The target is a protein annotated as a twin-arginine translocation pathway signal, and the sequence here may be just one domain of it. The site in question is mostly helical, with a short stretch of loop, and mixes acidic side chains with aromatic and aliphatic ones.

Target sequence: MTNQITRRTILAAAPALACGPSVSMAAPHDPLPAWFEEWKKLQHGVDNEDLEYEDCAATLLDLEEKICTTPPATRLGAIAQLEYAMDDFGDYLFGNIWKDHDRKLFANLLTGLKAGV

The binder is a 124-residue nanobody, and it starts without a reliably modelled position on the target.

Starting sequence: QVQLVESGGGLVQAGGSLTLSCVASGRNFDPKFMGWFRQAPGKEREFVAAINWFSGFTNYADSVKGRFTISRDDAKNTVYLQMNSLKPEETAVYYCAALVKYKDVSDPANYLYWGQGTQVTVSS

Predicted structure:
Amino acid sequence: MTNQITRRTILAAAPALACGPSVSMAAPHDPLPAWFEEWKKLQHGVDNEDLEYEDCAATLLDLEEKICTTPPATRLGAIAQLEYAMDDFGDYLFGNIWKDHDRKLFANLLTGLKAGV
Amino acid sequence: QVQLVESGGGLVQAGGSLTLSCVASGRNFDPKFMGWFRQAPGKEREFVAAINWFSGFTNYADSVKGRFTISRDDAKNTVYLQMNSLKPEETAVYYCAALVKYKDVSDPANYLYWGQGTQVTVSS
């Protein structure tokens, strides 16, 4: 058994299934920041009347579902979820607590997450 | 294009009852809230009731609490306003509206789609 046969066997055994590498990259995948950026682009386009809601509605609803139901894998993903919540439904959820403590608390949490604390 | 069509308006005696319907049509219509507003002659459009389309949670103007009921039939894309114990000051054009964002349901500026309105007249 020579090194050339082993190397060729590994390369020849690395088509789609073996090239779907059994050792994935260690970096976590977190789609939440990208989903939030896409949601913002579409929602602001609708709000500014640059886009028609009917053309965006299915995509917006899909993004909202995914953002709300996917656990974050990274701090940036958690930040994206919190920013989404405050942008999309913060006015609906907040403002019923004495001295606006609900809004203030969540704004402070967002500030801390962005600062890395 | 989304369209909202109200029906069920008419003339009713004070103390009487009336049910309004609003049928929604259009592709990809999935609102966050449906609402009812009313506008009397010479007055601004005012909030009456809203329903969270998903949860069914309801909100009412103080002036109608206990007398009006908003409800939905998801299968028919229809929202209803049951109005009981009607008062002459409730004479107005009633509008169905759809809110596609999580915003204050009592602010008409937040609603993207509006029906044509249906006249309700409450006689003394």

Numbering runs sequentially along each chain rather than by an antibody scheme. Every structure and every effect on binding described here comes from computation, not experiment. Each step is compared with the best design so far, the incumbent.

## Step 1: V100F

Imagine a binder that differs from the start only by V100F, in CDR3. How would its affinity compare? It is predicted to be lower. Neither version settles into a dependable pose, so contacts cannot explain the difference. Valine stays.

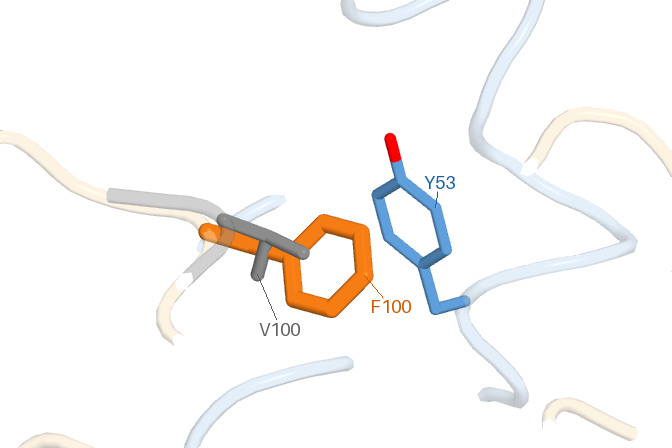
V100F near target Y53, with the old side chain gray, the new one orange and target residues blue. Each close-up shows one of several predicted models, with close polar atoms joined by dashes; some don't hold up in repeat predictions, and the text doesn't count them.

## Step 2: D30F

Does the D30F variant, altered in CDR1, bind more tightly? Yes, according to the prediction, and it becomes the incumbent. A credible pose now appears, in which binder F30 lies against target A57 and L61 and hydrogen-bonds through its backbone to target Y53. A phenyl ring plausibly suits this nonpolar patch better than aspartate, whose charge is costly to bury.

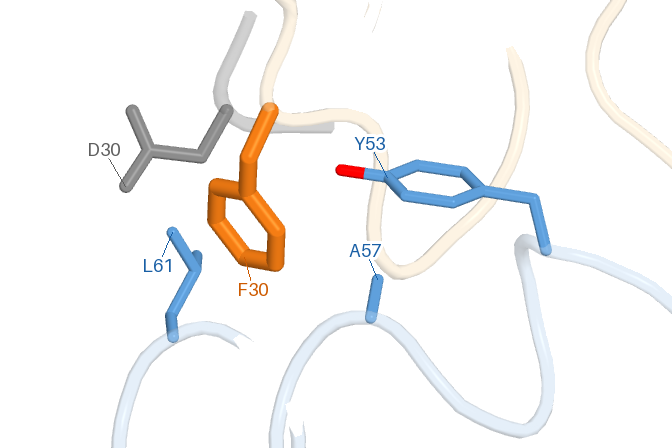
D30F with target Y53, A57 and L61.

## Step 3: Y113E

Can Y113E, in CDR3, out-bind the incumbent? No, its predicted binding falls short. The tyrosine rests against target Y53 and E54 and hydrogen-bonds to E54, whereas glutamate holds no lasting contact. Its negative charge is probably unwelcome beside the target's own acids. Y113 remains.

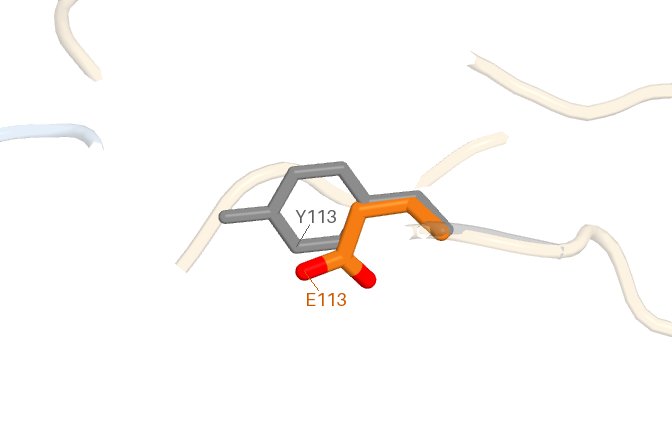
Y113E, with the old binder laid onto the new pose and no target residue close enough to draw.

## Step 4: F30Y, Y102R and L112F

If the binder carried F30Y in CDR1 with Y102R and L112F in CDR3, would binding get stronger? No, it is predicted to weaken sharply, and the trio is dropped. In the incumbent, F30 covers target A57 and L61, Y102 nestles against target D88, F89 and Y92, and L112 meets target Y53. The variant has no trustworthy pose. An added hydroxyl, a new charge or extra bulk could each disturb these contacts, but the blame cannot be divided.

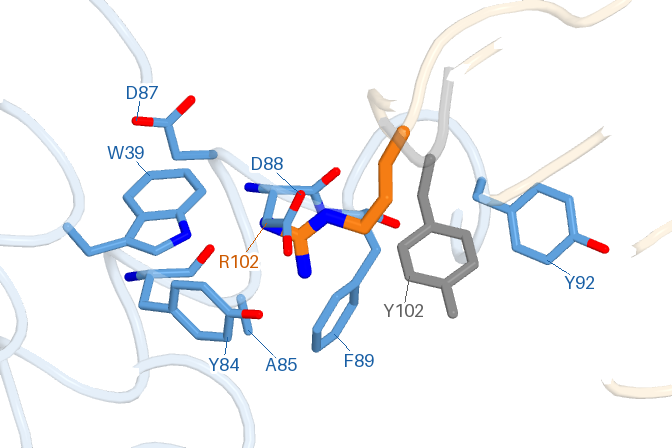
Y102R laid onto the earlier design's pose, among target residues including D88, F89 and Y92.

## Step 5: Y113N

What does Y113N do to affinity? It lowers it in the model, so tyrosine is kept. Asparagine maintains none of the ring's contacts with target Y53 and E54, and binder F30 also slips off target A57. Since asparagine is neutral, repulsion cannot be the whole story at this position; a short side chain may simply fail to reach.

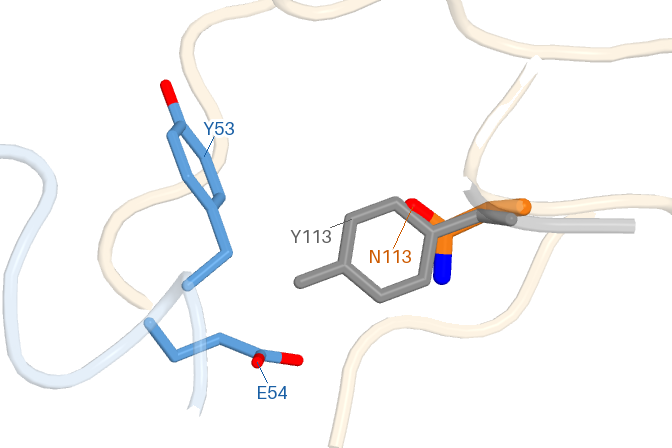
Y113N beside target Y53 and E54.

## Step 6: V105F

Suppose the only difference is V105F, in CDR3. How would affinity compare? It is predicted to be higher, making this the new incumbent. Valine has no steady partner, but phenylalanine reaches target Y92. Binder K103 also gains a backbone hydrogen bond to Y92 while giving up a salt bridge with target D91. The larger hydrophobic side chain seems to close a gap that valine leaves open.

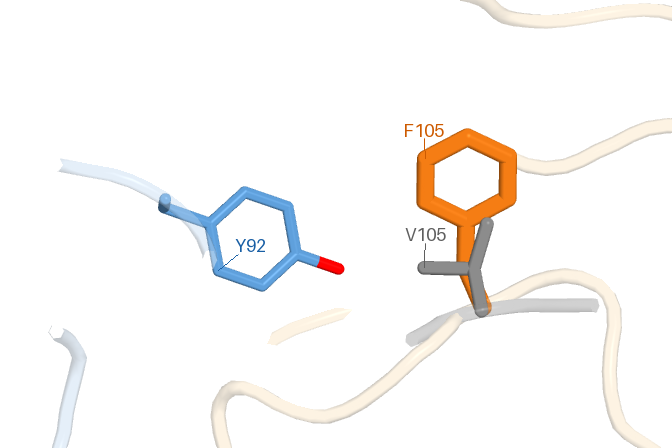
V105F beside target Y92.

## Step 7: Y102Q

Does the Y102Q variant bind more tightly? No, predicted binding is far weaker, and Y102 stays. The tyrosine sits against target D88, F89 and Y92, and with glutamine the pose becomes unreliable. A flexible polar chain is presumably a poor stand-in for a ring among aromatic neighbors. The loss of Y102 could therefore account for step 4 as well, though it does not clear the other substitutions made there.

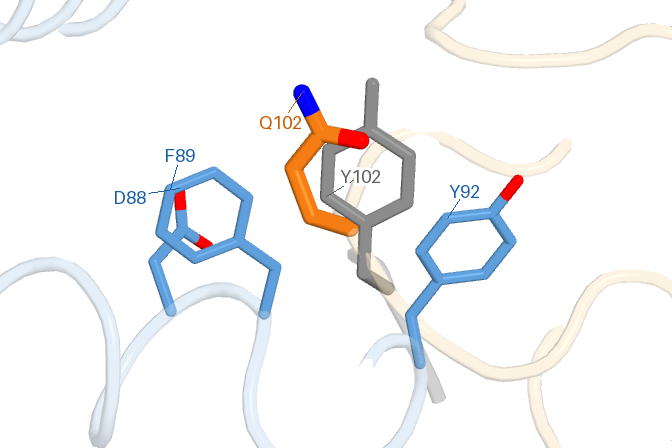
Y102Q with target D88, F89 and Y92.

## Step 8: V100F

Can V100F out-bind the present incumbent, which carries F30 and F105? No, it falls short in the prediction and is set aside. Both valine and phenylalanine touch target Y53. Binder Q1 and K103 gain hydrogen bonds to target E54 and D87, respectively, but binder L112 loses target Y53 and Y113 no longer leans on target E54. In this setting, the ring may displace its neighbors.

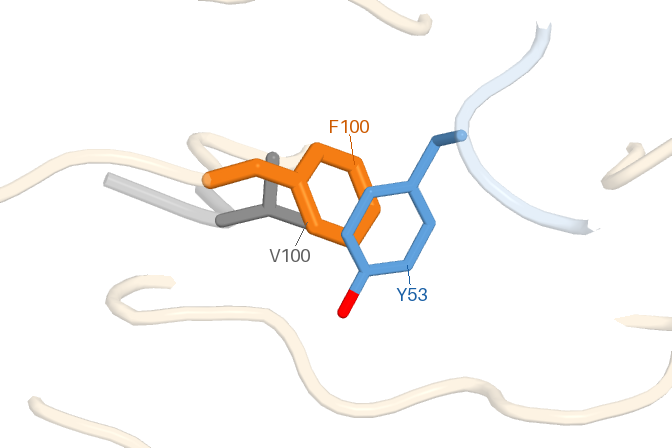
V100F against target Y53.

## Step 9: V100A

If the binder carried V100A, would binding get stronger? No, it is expected to weaken, so valine remains. Alanine still touches target Y53, and the contacts offer no clear explanation. A lone methyl group may cover less of the ring.

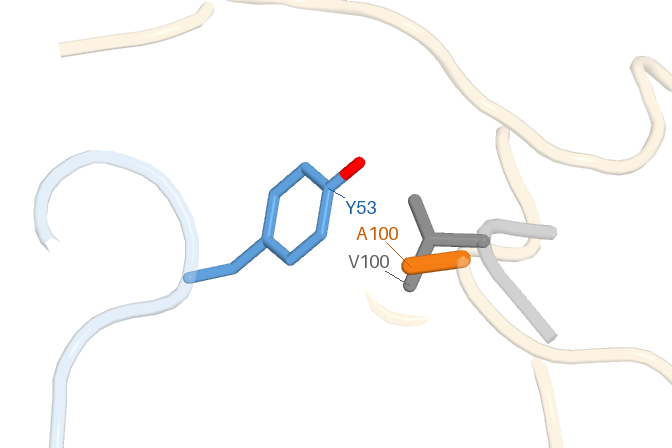
V100A against target Y53.

## Step 10: K101P

What does K101P, in CDR3, do to affinity? It lowers the predicted affinity greatly and is discarded. The lysine lies along target Q43 and D47 and forms a salt bridge with D47; with proline, no convincing pose survives. Proline removes the charge, but it also restricts the backbone and lacks an amide hydrogen, so a distorted loop is a plausible cause.

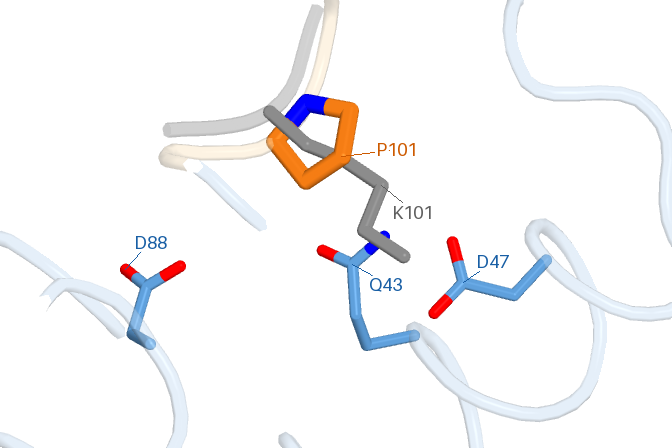
K101P with target Q43, D47 and D88.

## Step 11: Y113R

Picture the incumbent with Y113R alone. How would its affinity compare? The prediction puts it higher, and arginine is carried forward. Tyrosine's contact with target Y53 and E54 gives way to salt bridges with target E52 and E54, and binder Q1 now touches and hydrogen-bonds to E52. Arginine offers both reach and positive charge, a likely reason it gains where glutamate and asparagine lose.

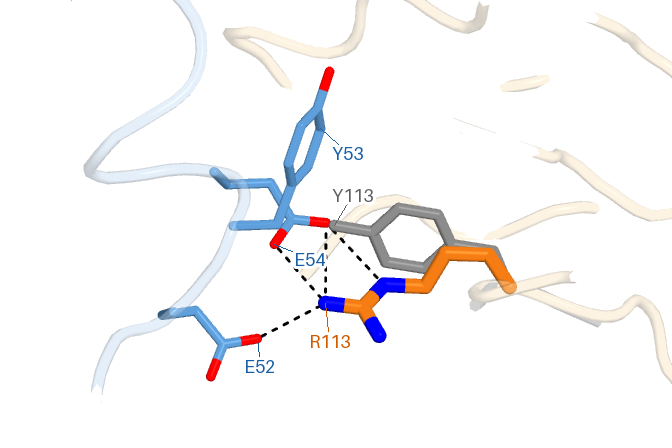
Y113R with target E52, Y53 and E54.

## Step 12: N52A, V100F and K101G

Does a variant with N52A in CDR2, plus V100F and K101G, bind more tightly? Yes, it is predicted to, and all three enter the incumbent. Binder position 52 has no steady contact before or after, and position 100 stays against target Y53. G101 only grazes target Q43, but binder K103 takes over the salt bridge with target D47, and L112 settles against target V46 and E49. Binder Q1, N28 and F30 lose packing with target E52, E54 and A57, respectively.

Glycine may let the loop rearrange around F100, which loses when introduced alone, but no single substitution can be credited. The result does suggest that the trouble in step 10 is more proline's rigidity than the missing lysine.

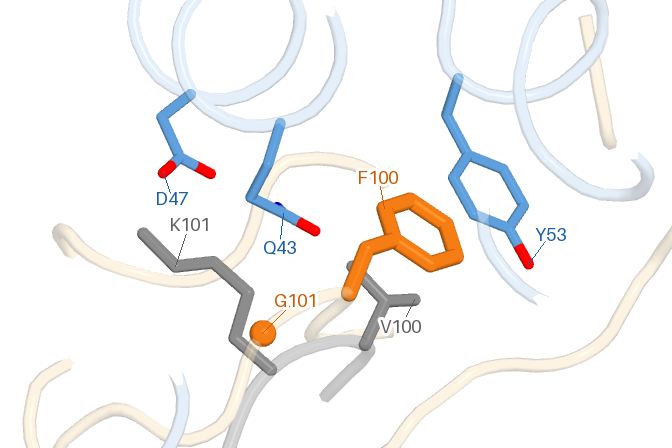
V100F and K101G with target Q43, D47 and Y53.

## Step 13: R113Y

Can R113Y out-bind this incumbent? No, it falls far short in the model, and arginine stays. The salt bridges with target E52 and E54 disappear, and tyrosine merely brushes those residues and target Y53. A new backbone hydrogen bond from binder Q1 to E54 does not compensate. Charge pairing appears to matter more here than an aromatic surface.

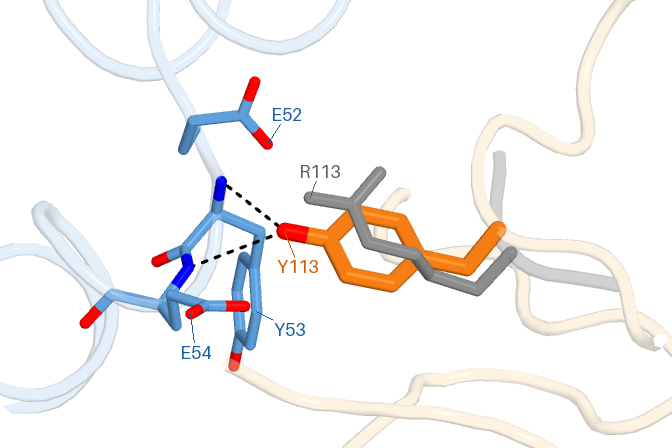
R113Y with target E52, Y53 and E54.

## Step 14: F105P, L112P and R113Y

If CDR3 carried F105P, L112P and R113Y, would binding get stronger? No, it is predicted to become much weaker, and none is kept. The incumbent uses F105 against target Y92, L112 against target V46 and E49, and R113 against target E52 and E54. The variant cannot be placed with confidence. The prolines may deform the loop, but R113Y alone already causes a large loss, so their share is unknown.

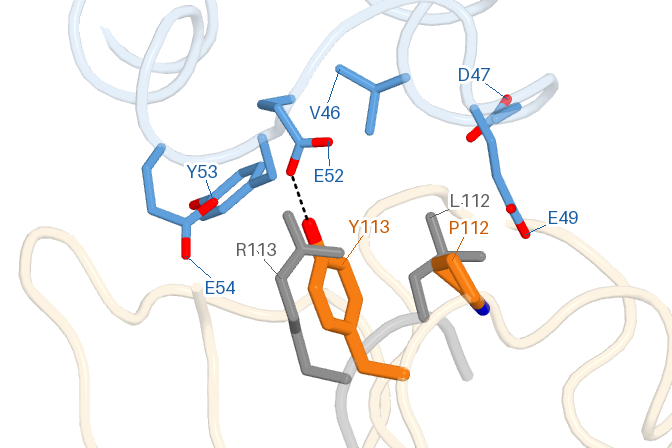
R113Y and L112P with target V46, D47, E49, E52, Y53 and E54.

## Step 15: F105M

What does F105M do to affinity? It leaves the predicted affinity about the same, so the incumbent keeps F105. Methionine lies against target Y92 just as phenylalanine does. Taken with step 6, this suggests that the position needs hydrophobic reach beyond valine's, and not necessarily a ring.

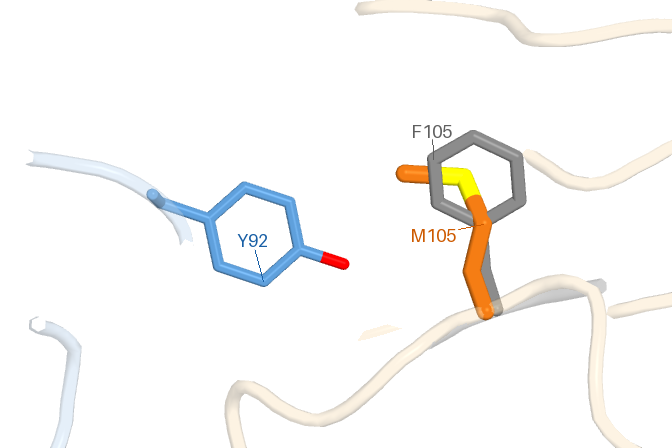
F105M beside target Y92.

## Step 16: P31F

Imagine changing only CDR1, by P31F. How would affinity compare? It is computed to be lower, and proline stays. Proline makes only glancing contact with target Y53, and phenylalanine finds no steady partner. Binder N28 gains contact with target E54, while L112 loses target E49. The proline may help shape CDR1, and the added ring buys no new packing of its own.

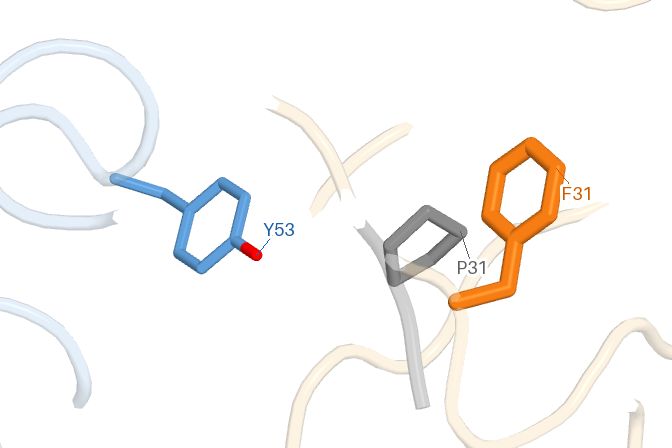
P31F near target Y53.

## Step 17: F54H, F100T and K103A

Does a variant with F54H in CDR2, plus F100T and K103A in CDR3, bind more tightly? No, far less tightly by prediction, so it is dropped. Binder position 54 loses its faint touch on target L61, while T100 still meets target Y53. A103 keeps the backbone hydrogen bond to target Y92 but loses the packing and salt bridge with target D47. Among other shifts, binder L112 moves from target V46 and E49 to Y53. Leaving D47 without its lysine is a plausible cost, though the substitutions are not tested separately.

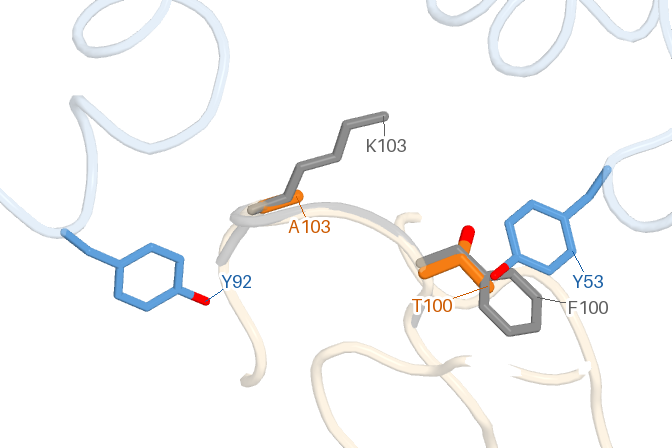
K103A and F100T with target Y53 and Y92, the old binder laid onto the new pose.

## Step 18: R113S

Can R113S out-bind the incumbent? No, its predicted binding is weaker, and arginine is retained. Serine replaces the salt bridges to target E52 and E54 with no lasting contact. Binder Q1 also stops resting on target E54, although binder F54 gains contact with target L61. Serine seems to lack both the length and the charge for this acidic patch.

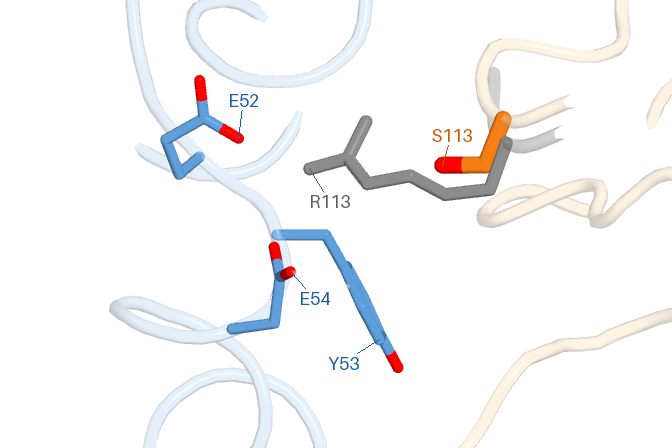
R113S with target E52, Y53 and E54.

## What the target wants

The best design is the one from step 12, carrying D30F, N52A, V100F, K101G, V105F and Y113R. Its predicted binding is far better than the start's, though its modelled interface is only moderately confident.

Final sequence: QVQLVESGGGLVQAGGSLTLSCVASGRNFFPKFMGWFRQAPGKEREFVAAIAWFSGFTNYADSVKGRFTISRDDAKNTVYLQMNSLKPEETAVYYCAALFGYKDFSDPANYLRWGQGTQVTVSS

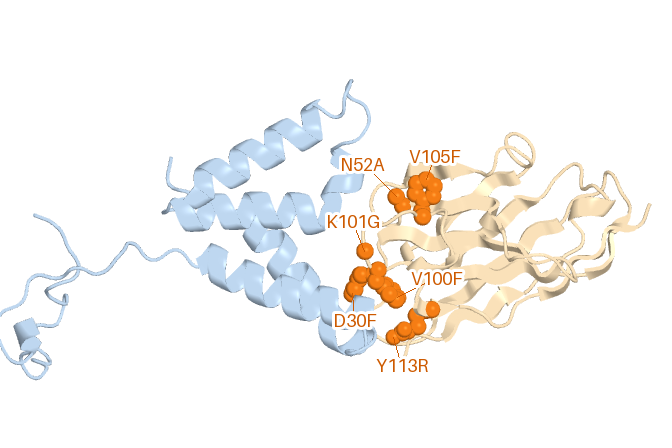
The whole final complex, with the target pale blue, the binder pale orange and side chains that differ from the start as orange spheres.

The predictions favor positive side chains facing the target's acids. The clearest case is binder R113 with target E52 and E54. In the final model, binder K103, R27 and K32 also pair with target D47, D55 and E64, respectively, though none is tested alone.

They also favor sizeable nonpolar or aromatic side chains on the target's hydrophobic patches: F30 by target L61, Y102 against target D88, F89 and Y92, and phenylalanine or methionine at 105 against target Y92. Binder L112 covers target V46 and E49. F100 meets target Y53, but is favored only in the company of G101 and A52.

The predictions argue against acidic or short polar residues at binder position 113, or a return to tyrosine there. They likewise disfavor giving up the ring at 102, putting proline at 101, and adding bulk where it finds no partner, as at 31.